Binding a bacterial lysozyme with a helical minibinder

This site on a bacterial lysozyme posed a problem of mixed chemistry. Basic and acidic side chains lay among hydrophobic ones, beside glycine-rich stretches offering mostly backbone. A binder had to pair charges, cover nonpolar surface and satisfy hydrogen bonds all at once.

Target sequence: MGYGYLIPKNEWDIYKNGITKEIAEELFLRKVPRFQENVQSKIKVDINQNQFDALVLLCYNIGEGNFNSSSVLKLVNGGSAPVYGNNIDNAWLAWNKSQGKVMQGIIKRRKCELNVYHKGVYEKW

Starting binder, 84 residues: MTRDEIIDAYLELEAEIEKANEKALNDARAAFPELSSFDPVMMAILGAIRYIFDGIKQALYALFLYLLELQRKEEEARNGGGNN

Predicted complex (target, then binder):
């Protein structure tokens, strides 16, 4: 095996990050039907397509367990969440932590999801 | 295991963890019927449950990535590796 292209350590770190992104995208595509089914089964009211898509994105990101018990779902179904002033944006934006810390990147994701929910604007974050 | 079998196993286990998370949250509400869902004690209990399950999911994901790397190395060894 006489080739000059051994992967240097720093290029290996970049390569590993690319693999992680690739598997994350594949997991998303494999998971989408499951999360669509979960959201469909929990919504008790008529919603439009962009509202459904936004709820699926939230459910995917926070997990079915957290979504199914969330104030967001309760408010969509016509319930109340007084701690959030019965405001779906406040309930949605409360999902802003990773490993116990508020993360600006997660806040940006929540805001993009809310743009889909309210306006049907599908922008990357 | 093949790559697809590793992914399928991960997705199945992750779905079971999500079911357990939901059950734990519902059981906590049922165990303290005198507390409203927005009582600070109830919110702390639910938050702790979510934190624990987030940790379990993170550990499962780490194991999954490790198993995928092992499978990738086995596949490279089987294919002979390098330039032919």
């Amino acid at each position: 095996m006489g080739y000059g292209y051994l992967i240097p350590k720093n290029e290996w770190d970049i390569y590993k990050n690319g693999i992680t992104k690739e598997i994350a995208e594949e997991l998303f595509l494999r998971k989408v039907p499951r999360f669509q089914e979960n959201v469909q089964s929990k919504i008790k009211v008529d919603i439009n397509q962009n509202q459904f898509d936004a709820l699926v994105l939230l459910c995917y990101n926070i997990g079915e367990g957290n979504f199914n018990s969330s104030s967001v779902l309760k408010l969509v179904n016509g319930g109340s969440a007084p701690v959030y002033g019965n405001n779906i944006d406040n309930a949605w934006l409360a999902w802003n932590k990773s490993q116990g810390k508020v993360m600006q990147g997660i806040i940006k994701r929540r805001k993009c999801e809310l743009n889909v929910y309210h306006k049907g604007v599908y922008e990357k974050w | 295991m093949t790559r697809d079998e590793i992914i399928d196993a991960y997705l199945e286990l992750e779905a079971e963890i999500e079911k357990a998370n939901e059950k734990a949250l519902n059981d906590a509400r049922a165990a303290f019927p005198e507390l409203s869902s927005f009582d600070p004690v109830m919110m702390a209990i639910l938050g702790a449950i979510r934190y624990i399950f987030d940790g379990i999911k993170q550990a499962l994901y780490a194991l999954f990535l490790y198993l995928l790397e092992l499978q990738r190395k086995e596949e490279e060894a089987r294919n002979g590796g390098g330039n032919n």

All structures and all shifts in binding came from computation, and no experiment checked them. Each design was made by mutating the best design so far and was compared with it.

Design 1. N21A and Q58N sent predicted affinity far below that of the starting binder. Asn21 had hydrogen-bonded to target Asn66, and Gln58 to target Gln99. Alanine's side chain cannot hydrogen-bond and asparagine has less reach, so both links may have suffered, but no reliable complex emerged.

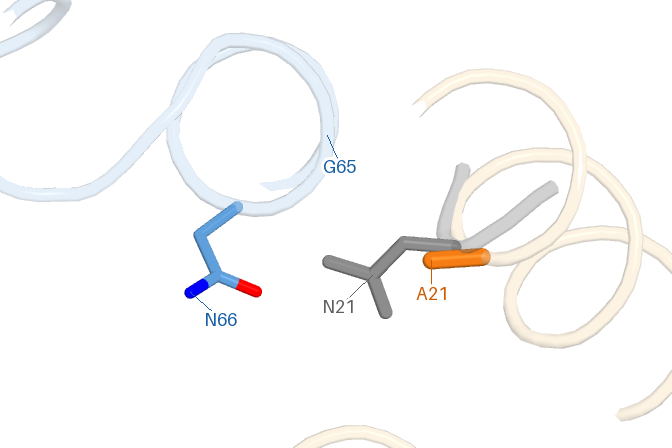
N21A overlaid on the earlier pose near target Gly65 and Asn66, with the old side chain gray, the new orange and target residues blue. The close-ups each come from a single predicted structure, whose polar contacts are dashed; a bond that most other predictions lack is treated as absent in the text.

Design 2. D4P, I7N and L68F came out far behind in the prediction. Asp4 had paired with target Arg30, Ile7 had rested against that arginine, and Leu68 had touched target Ile23. The new pose was uncertain; lost charge, lost hydrophobic surface and a helix-straining proline were all plausible causes.

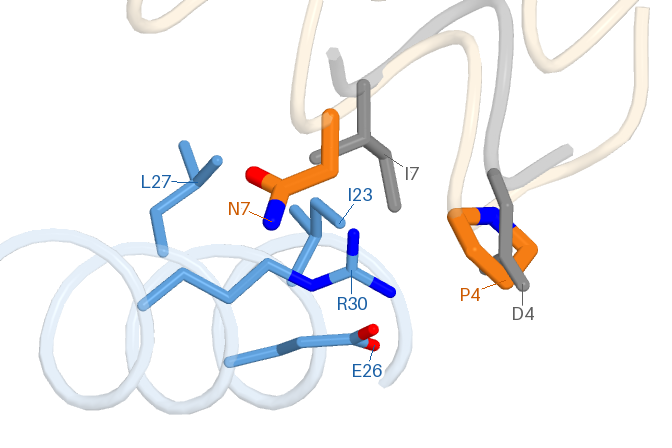
I7N and D4P overlaid on the earlier pose near target Glu26, Leu27 and Arg30.

Design 3. With D8Y and E14Q, predicted affinity fell sharply. The binder could not be placed reliably, but neither neutral replacement could have reproduced the salt bridges from Asp8 to target Arg30 and from Glu14 to target Arg34.

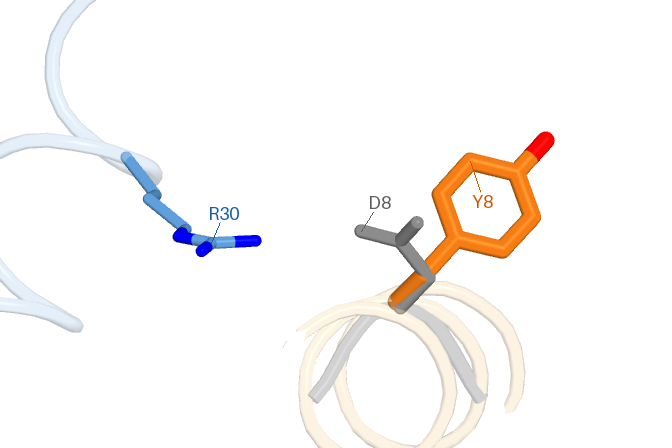
D8Y overlaid on the earlier pose beside target Arg30.

Design 4. D8E and E14L also gave much lower predicted affinity and no dependable pose. This time position 8 stayed acidic, which suggested the missing carboxylate at 14 as a shared weakness, although the longer Glu8 could also have mattered.

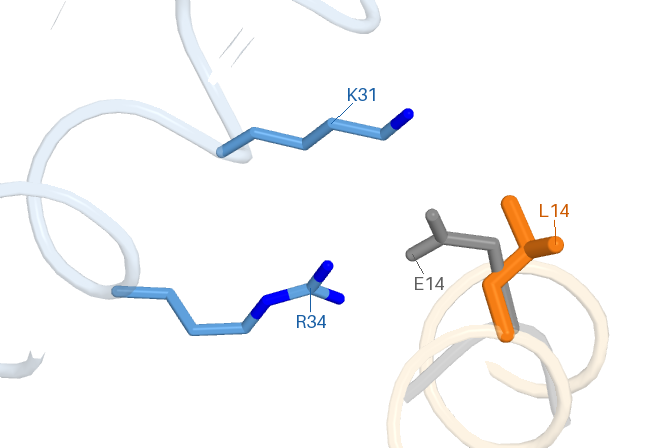
E14L overlaid on the earlier pose beside target Lys31 and Arg34.

Design 5. F38E and D54E raised predicted affinity, giving a new best design so far. Phe38 had covered target Ala81, Pro82 and Val83; Glu38 gave up Ala81 but hydrogen-bonded to the Val83 backbone. Asp54 had lacked a steady partner, whereas Glu54, one methylene longer, lay against target Ser98 and Gln99 and hydrogen-bonded to both. Either mutation could have supplied the gain.

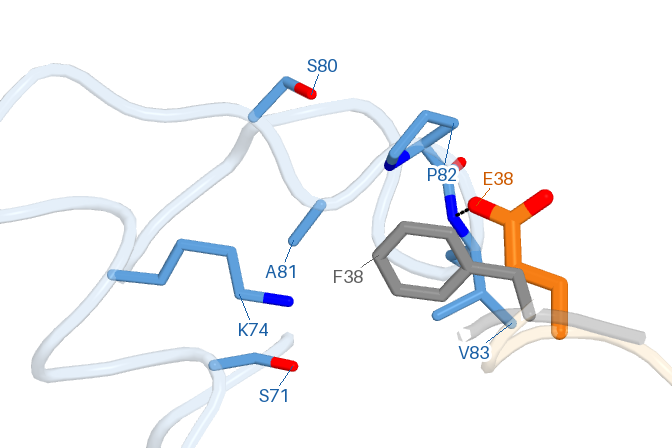
F38E beside target Ala81, Pro82 and Val83.

Design 6. Predicted affinity dropped steeply with R50T, Q58R and Y61F. Arg50 had lain against target Asn66 and Trp95, Gln58 had bonded to target Gln99, and Tyr61 had only grazed the target. Without a trustworthy pose, the cause remained open.

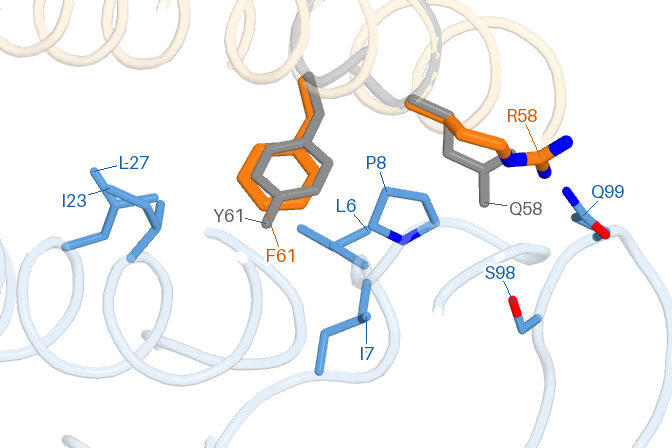
Y61F and Q58R overlaid on the earlier pose near target Ile23, Leu27, Ser98 and Gln99.

Design 7. L11I, E38Y and L65Y came out far ahead in the prediction, and this became the best design so far. Ile11 kept leucine's contacts with target Leu27, Arg30 and Lys31 and added a backbone hydrogen bond with Arg34. Tyr38 lost the bond to target Val83, but covered Ala81 through Val83 and hydrogen-bonded to Ser71, suiting a nonpolar patch with a polar edge. Tyr65 reached target Gly18, where leucine had made no lasting contact. Binder Glu22 also gained a salt bridge to target Lys42. No single mutation could be credited.

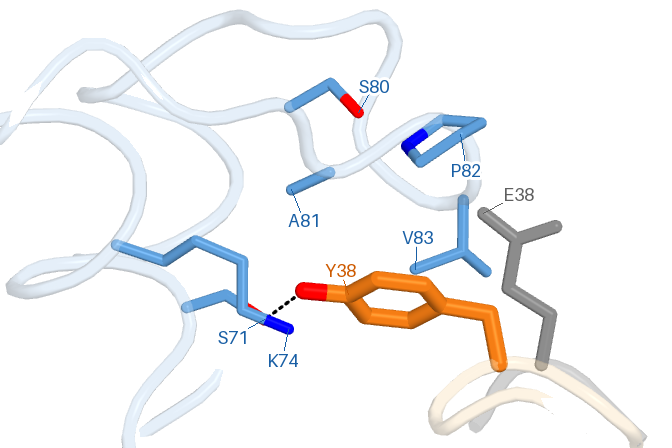
E38Y among target Ser71, Ala81, Pro82 and Val83.

Design 8. E18D, N21Q and R50I lowered predicted affinity greatly. Glu18 had hydrogen-bonded to the backbone of target Glu64 and Gly65; the shorter Asp18 lost the Gly65 bond while pairing with target Arg34. Gln21 kept its bond to target Asn66 but left Gly65, and Ile50 lost arginine's bond to target Ser69. The weakened hold on Gly65 may have contributed.

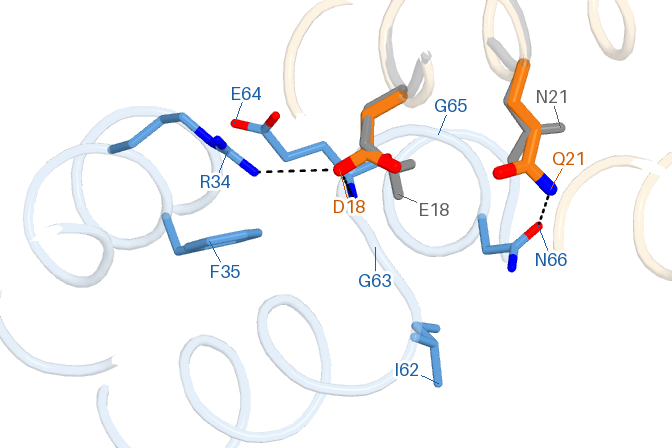
E18D and N21Q near target Arg34, Glu64, Gly65 and Asn66.

Design 9. For E18D with A62P, predicted affinity was much lower. Asp18 again traded the target's Gly65 backbone for Arg34. Position 62 made no steady contact before or after, but proline may have distorted the binder's second helix, so the aspartate could not be blamed alone.

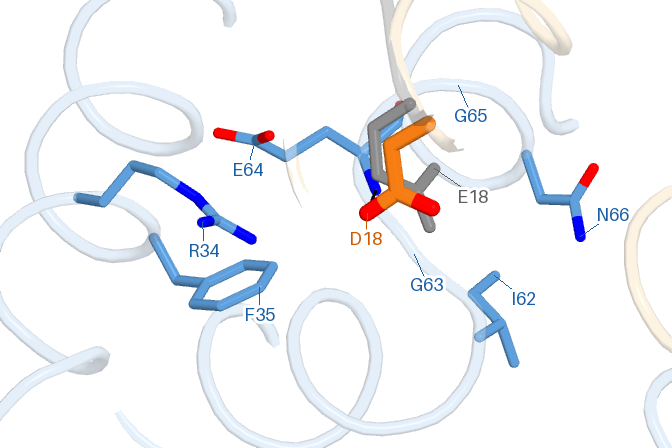
E18D near target Arg34, Gly63, Glu64 and Gly65.

Design 10. E18L and F64I finished far behind in the prediction, with no convincing pose. Leucine could not accept Glu18's hydrogen bonds from the target backbone, and isoleucine may have fitted less well where Phe64 had met target Leu27.

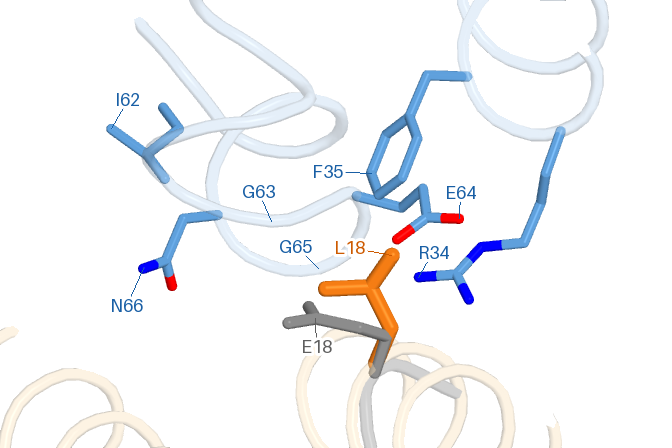
E18L overlaid on the earlier pose near target Gly63, Glu64 and Gly65.

Design 11. R3H and R50I brought a large fall in predicted affinity. His3 made a hydrogen bond to target Glu26 where arginine had made a salt bridge, probably a weaker link because histidine is mostly uncharged. Ile50 still touched target Asn66 and Trp95 but could not bond to Ser69.

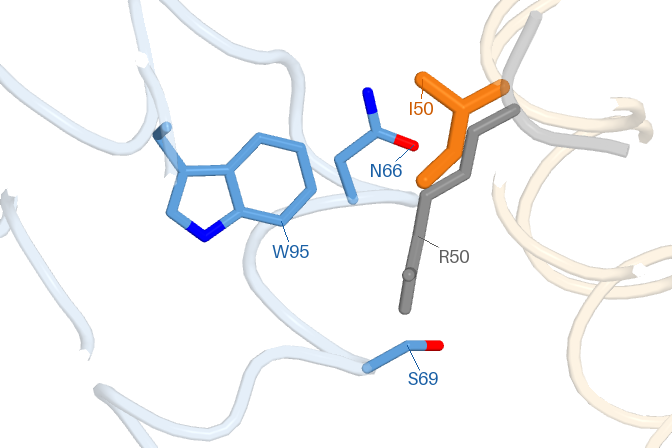
R50I beside target Asn66, Ser69 and Trp95.

Design 12. Predicted affinity was far lower with N21Q, L25F and A62P. Gln21 preserved asparagine's contacts, and Phe25 added target Gly65 to leucine's contact with Ser69, so these contacts hardly explained the loss. Binder Arg29 did lose its bond to the Ser69 backbone, and the helical proline was again a suspect.

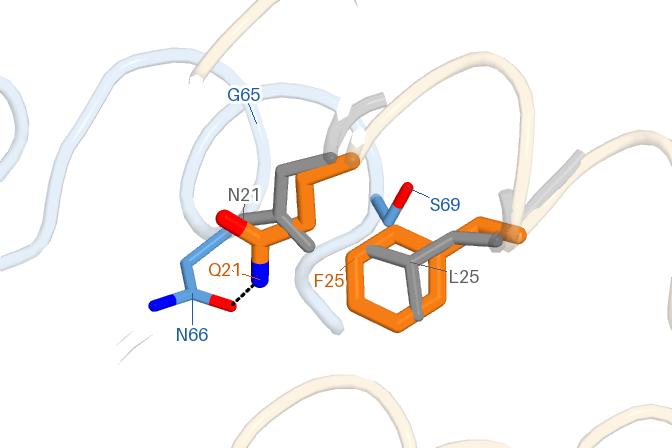
L25F and N21Q beside target Gly65, Asn66 and Ser69.

Design 13. E14D, E18D and Y38F came out a long way behind in the prediction. Asp14 retained salt bridges to target Lys31 and Arg34, but Asp18, though paired with Arg34, lost both backbone hydrogen bonds. Phe38, lacking the hydroxyl, left target Ser71 and shifted onto Val83 and Tyr84. Keeping the charges was apparently not enough.

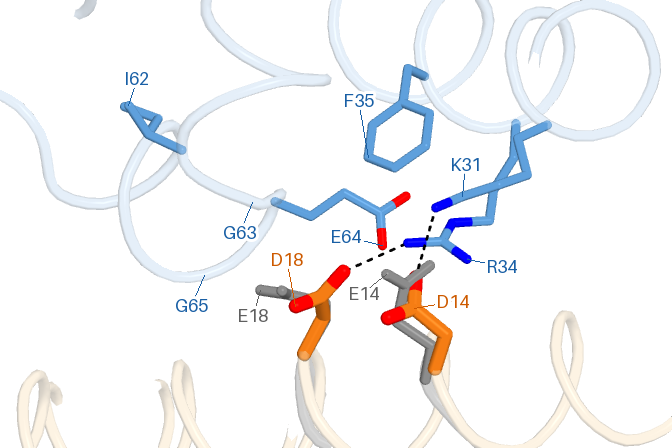
E18D and E14D near target Lys31, Arg34, Glu64 and Gly65.

Design 14. After E22Q and L68M, predicted affinity fell heavily and the pose became uncertain. Glu22 had paired with target Lys42 and hydrogen-bonded to Asn68; an amide could offer only the latter. Flexible methionine may also have fitted target Ile23 less well than Leu68 had.

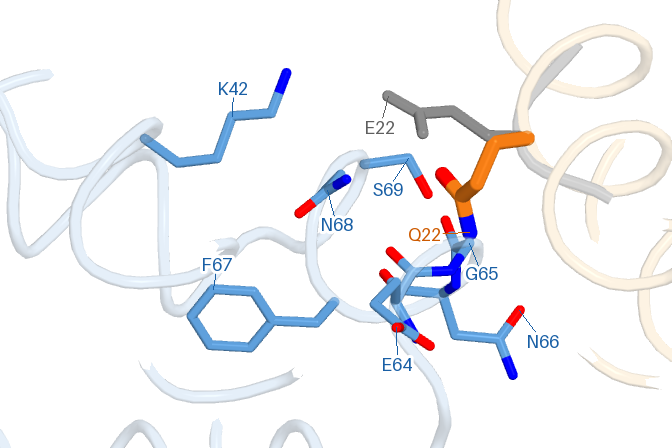
E22Q overlaid on the earlier pose near target Lys42 and Asn68.

Design 15. D4E and E14D left predicted affinity much lower. Glu4 kept the salt bridge to target Arg30. Asp14 held target Arg34 but lost Lys31 and sat near the like-charged Glu64, while binder Glu18 lost one backbone bond. Side-chain length thus seemed to matter even with charge conserved.

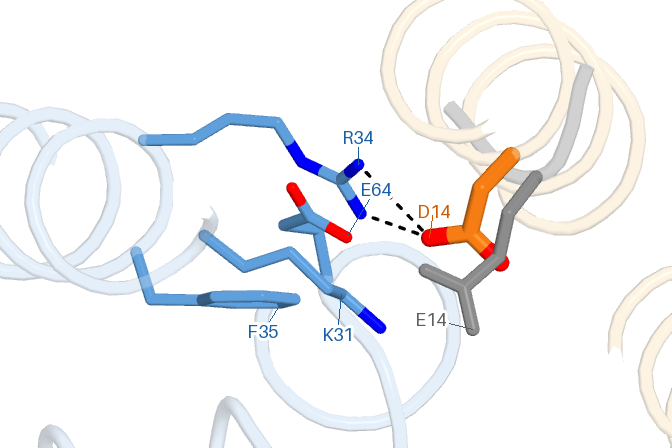
E14D among target Lys31, Arg34 and Glu64.

Design 16. D4K, E54N and Y65F cut predicted affinity severely. Lys4 made no steady contact where aspartate had paired with target Arg30, plausibly because two positive charges repel. Asn54 lost glutamate's hydrogen bonds and only brushed target Gln99, and Phe65 left target Gly18, just skimming Ile19.

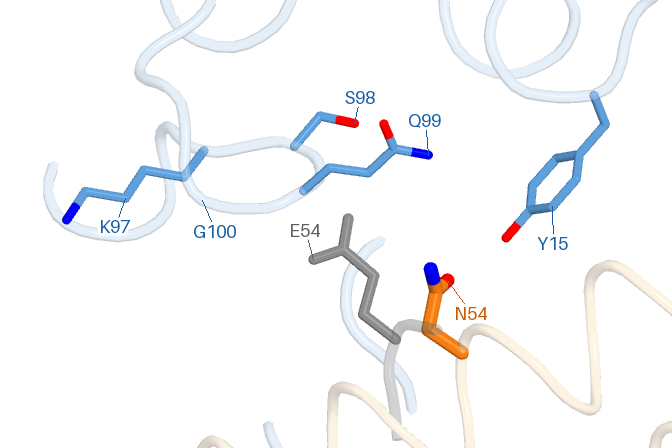
E54N beside target Ser98 and Gln99.

Design 17. Y38D, R50I and E54D left predicted affinity essentially unchanged and were not carried forward. Asp38 touched only target Val83, Ile50 lost the bond to target Ser69, and Asp54 kept only its bond to the target Gln99 backbone. Binder Arg29 gained a bond to Ser69, perhaps compensating, but the contacts did not fully explain this tolerance. It suggested that the partner mutations had mattered in the earlier losses involving R50I.

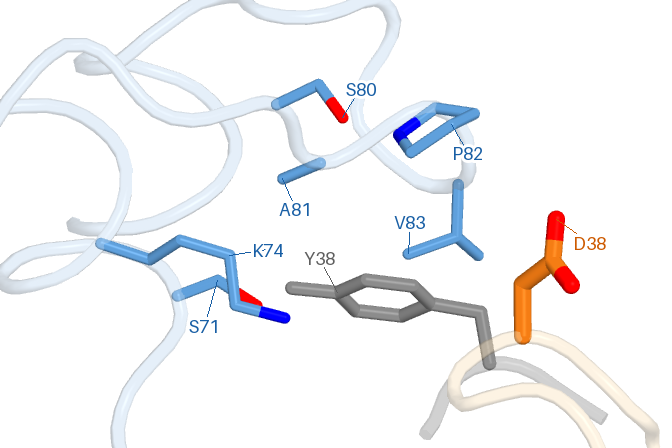
Y38D near target Ser71, Pro82 and Val83.

Design 7 was the best overall. It differed from the start by L11I, F38Y, D54E and L65Y, and had a confidently modelled interface and much higher predicted affinity.

Final binder: MTRDEIIDAYIELEAEIEKANEKALNDARAAFPELSSYDPVMMAILGAIRYIFEGIKQALYALFYYLLELQRKEEEARNGGGNN

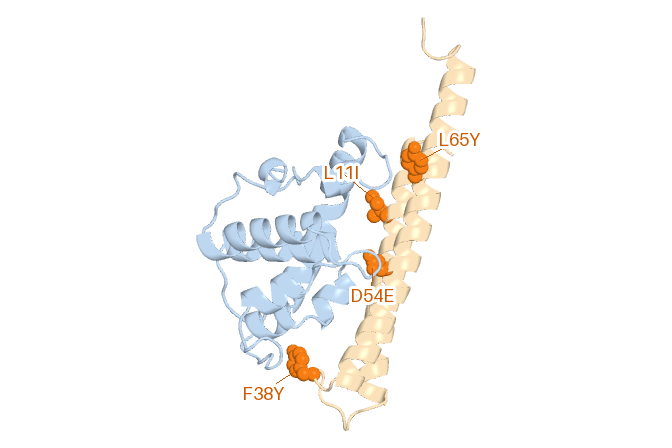
The final complex, with the target pale blue, the binder pale orange and side chains that differ from the start as orange spheres.

Mutations always came in groups, so the preferences at individual positions remained inferences. The predictions favored acidic binder residues facing the target's basic ones: Asp4 and Asp8 at Arg30, Glu14 at Lys31 and Arg34, and Glu22 at Lys42, with binder Arg3 answering target Glu26. They favored binder Glu18 and Asn21 for hydrogen bonds along target Glu64 to Asn66, and binder Gln58 for target Gln99.

Nonpolar contact came from binder Ile7, Tyr10, Ile11, Phe64 and Leu68 over target Ile23, Leu27 and the stems of Arg30 and Lys31, with binder Tyr65 reaching target Gly18. Binder Tyr38, Arg50 and Glu54 made good contacts, yet could be replaced together at little predicted cost. The predictions argued against shortening or neutralizing the binder's glutamates at 14 and 18, removing its charges at 3, 4 or 22, and placing proline in its helices.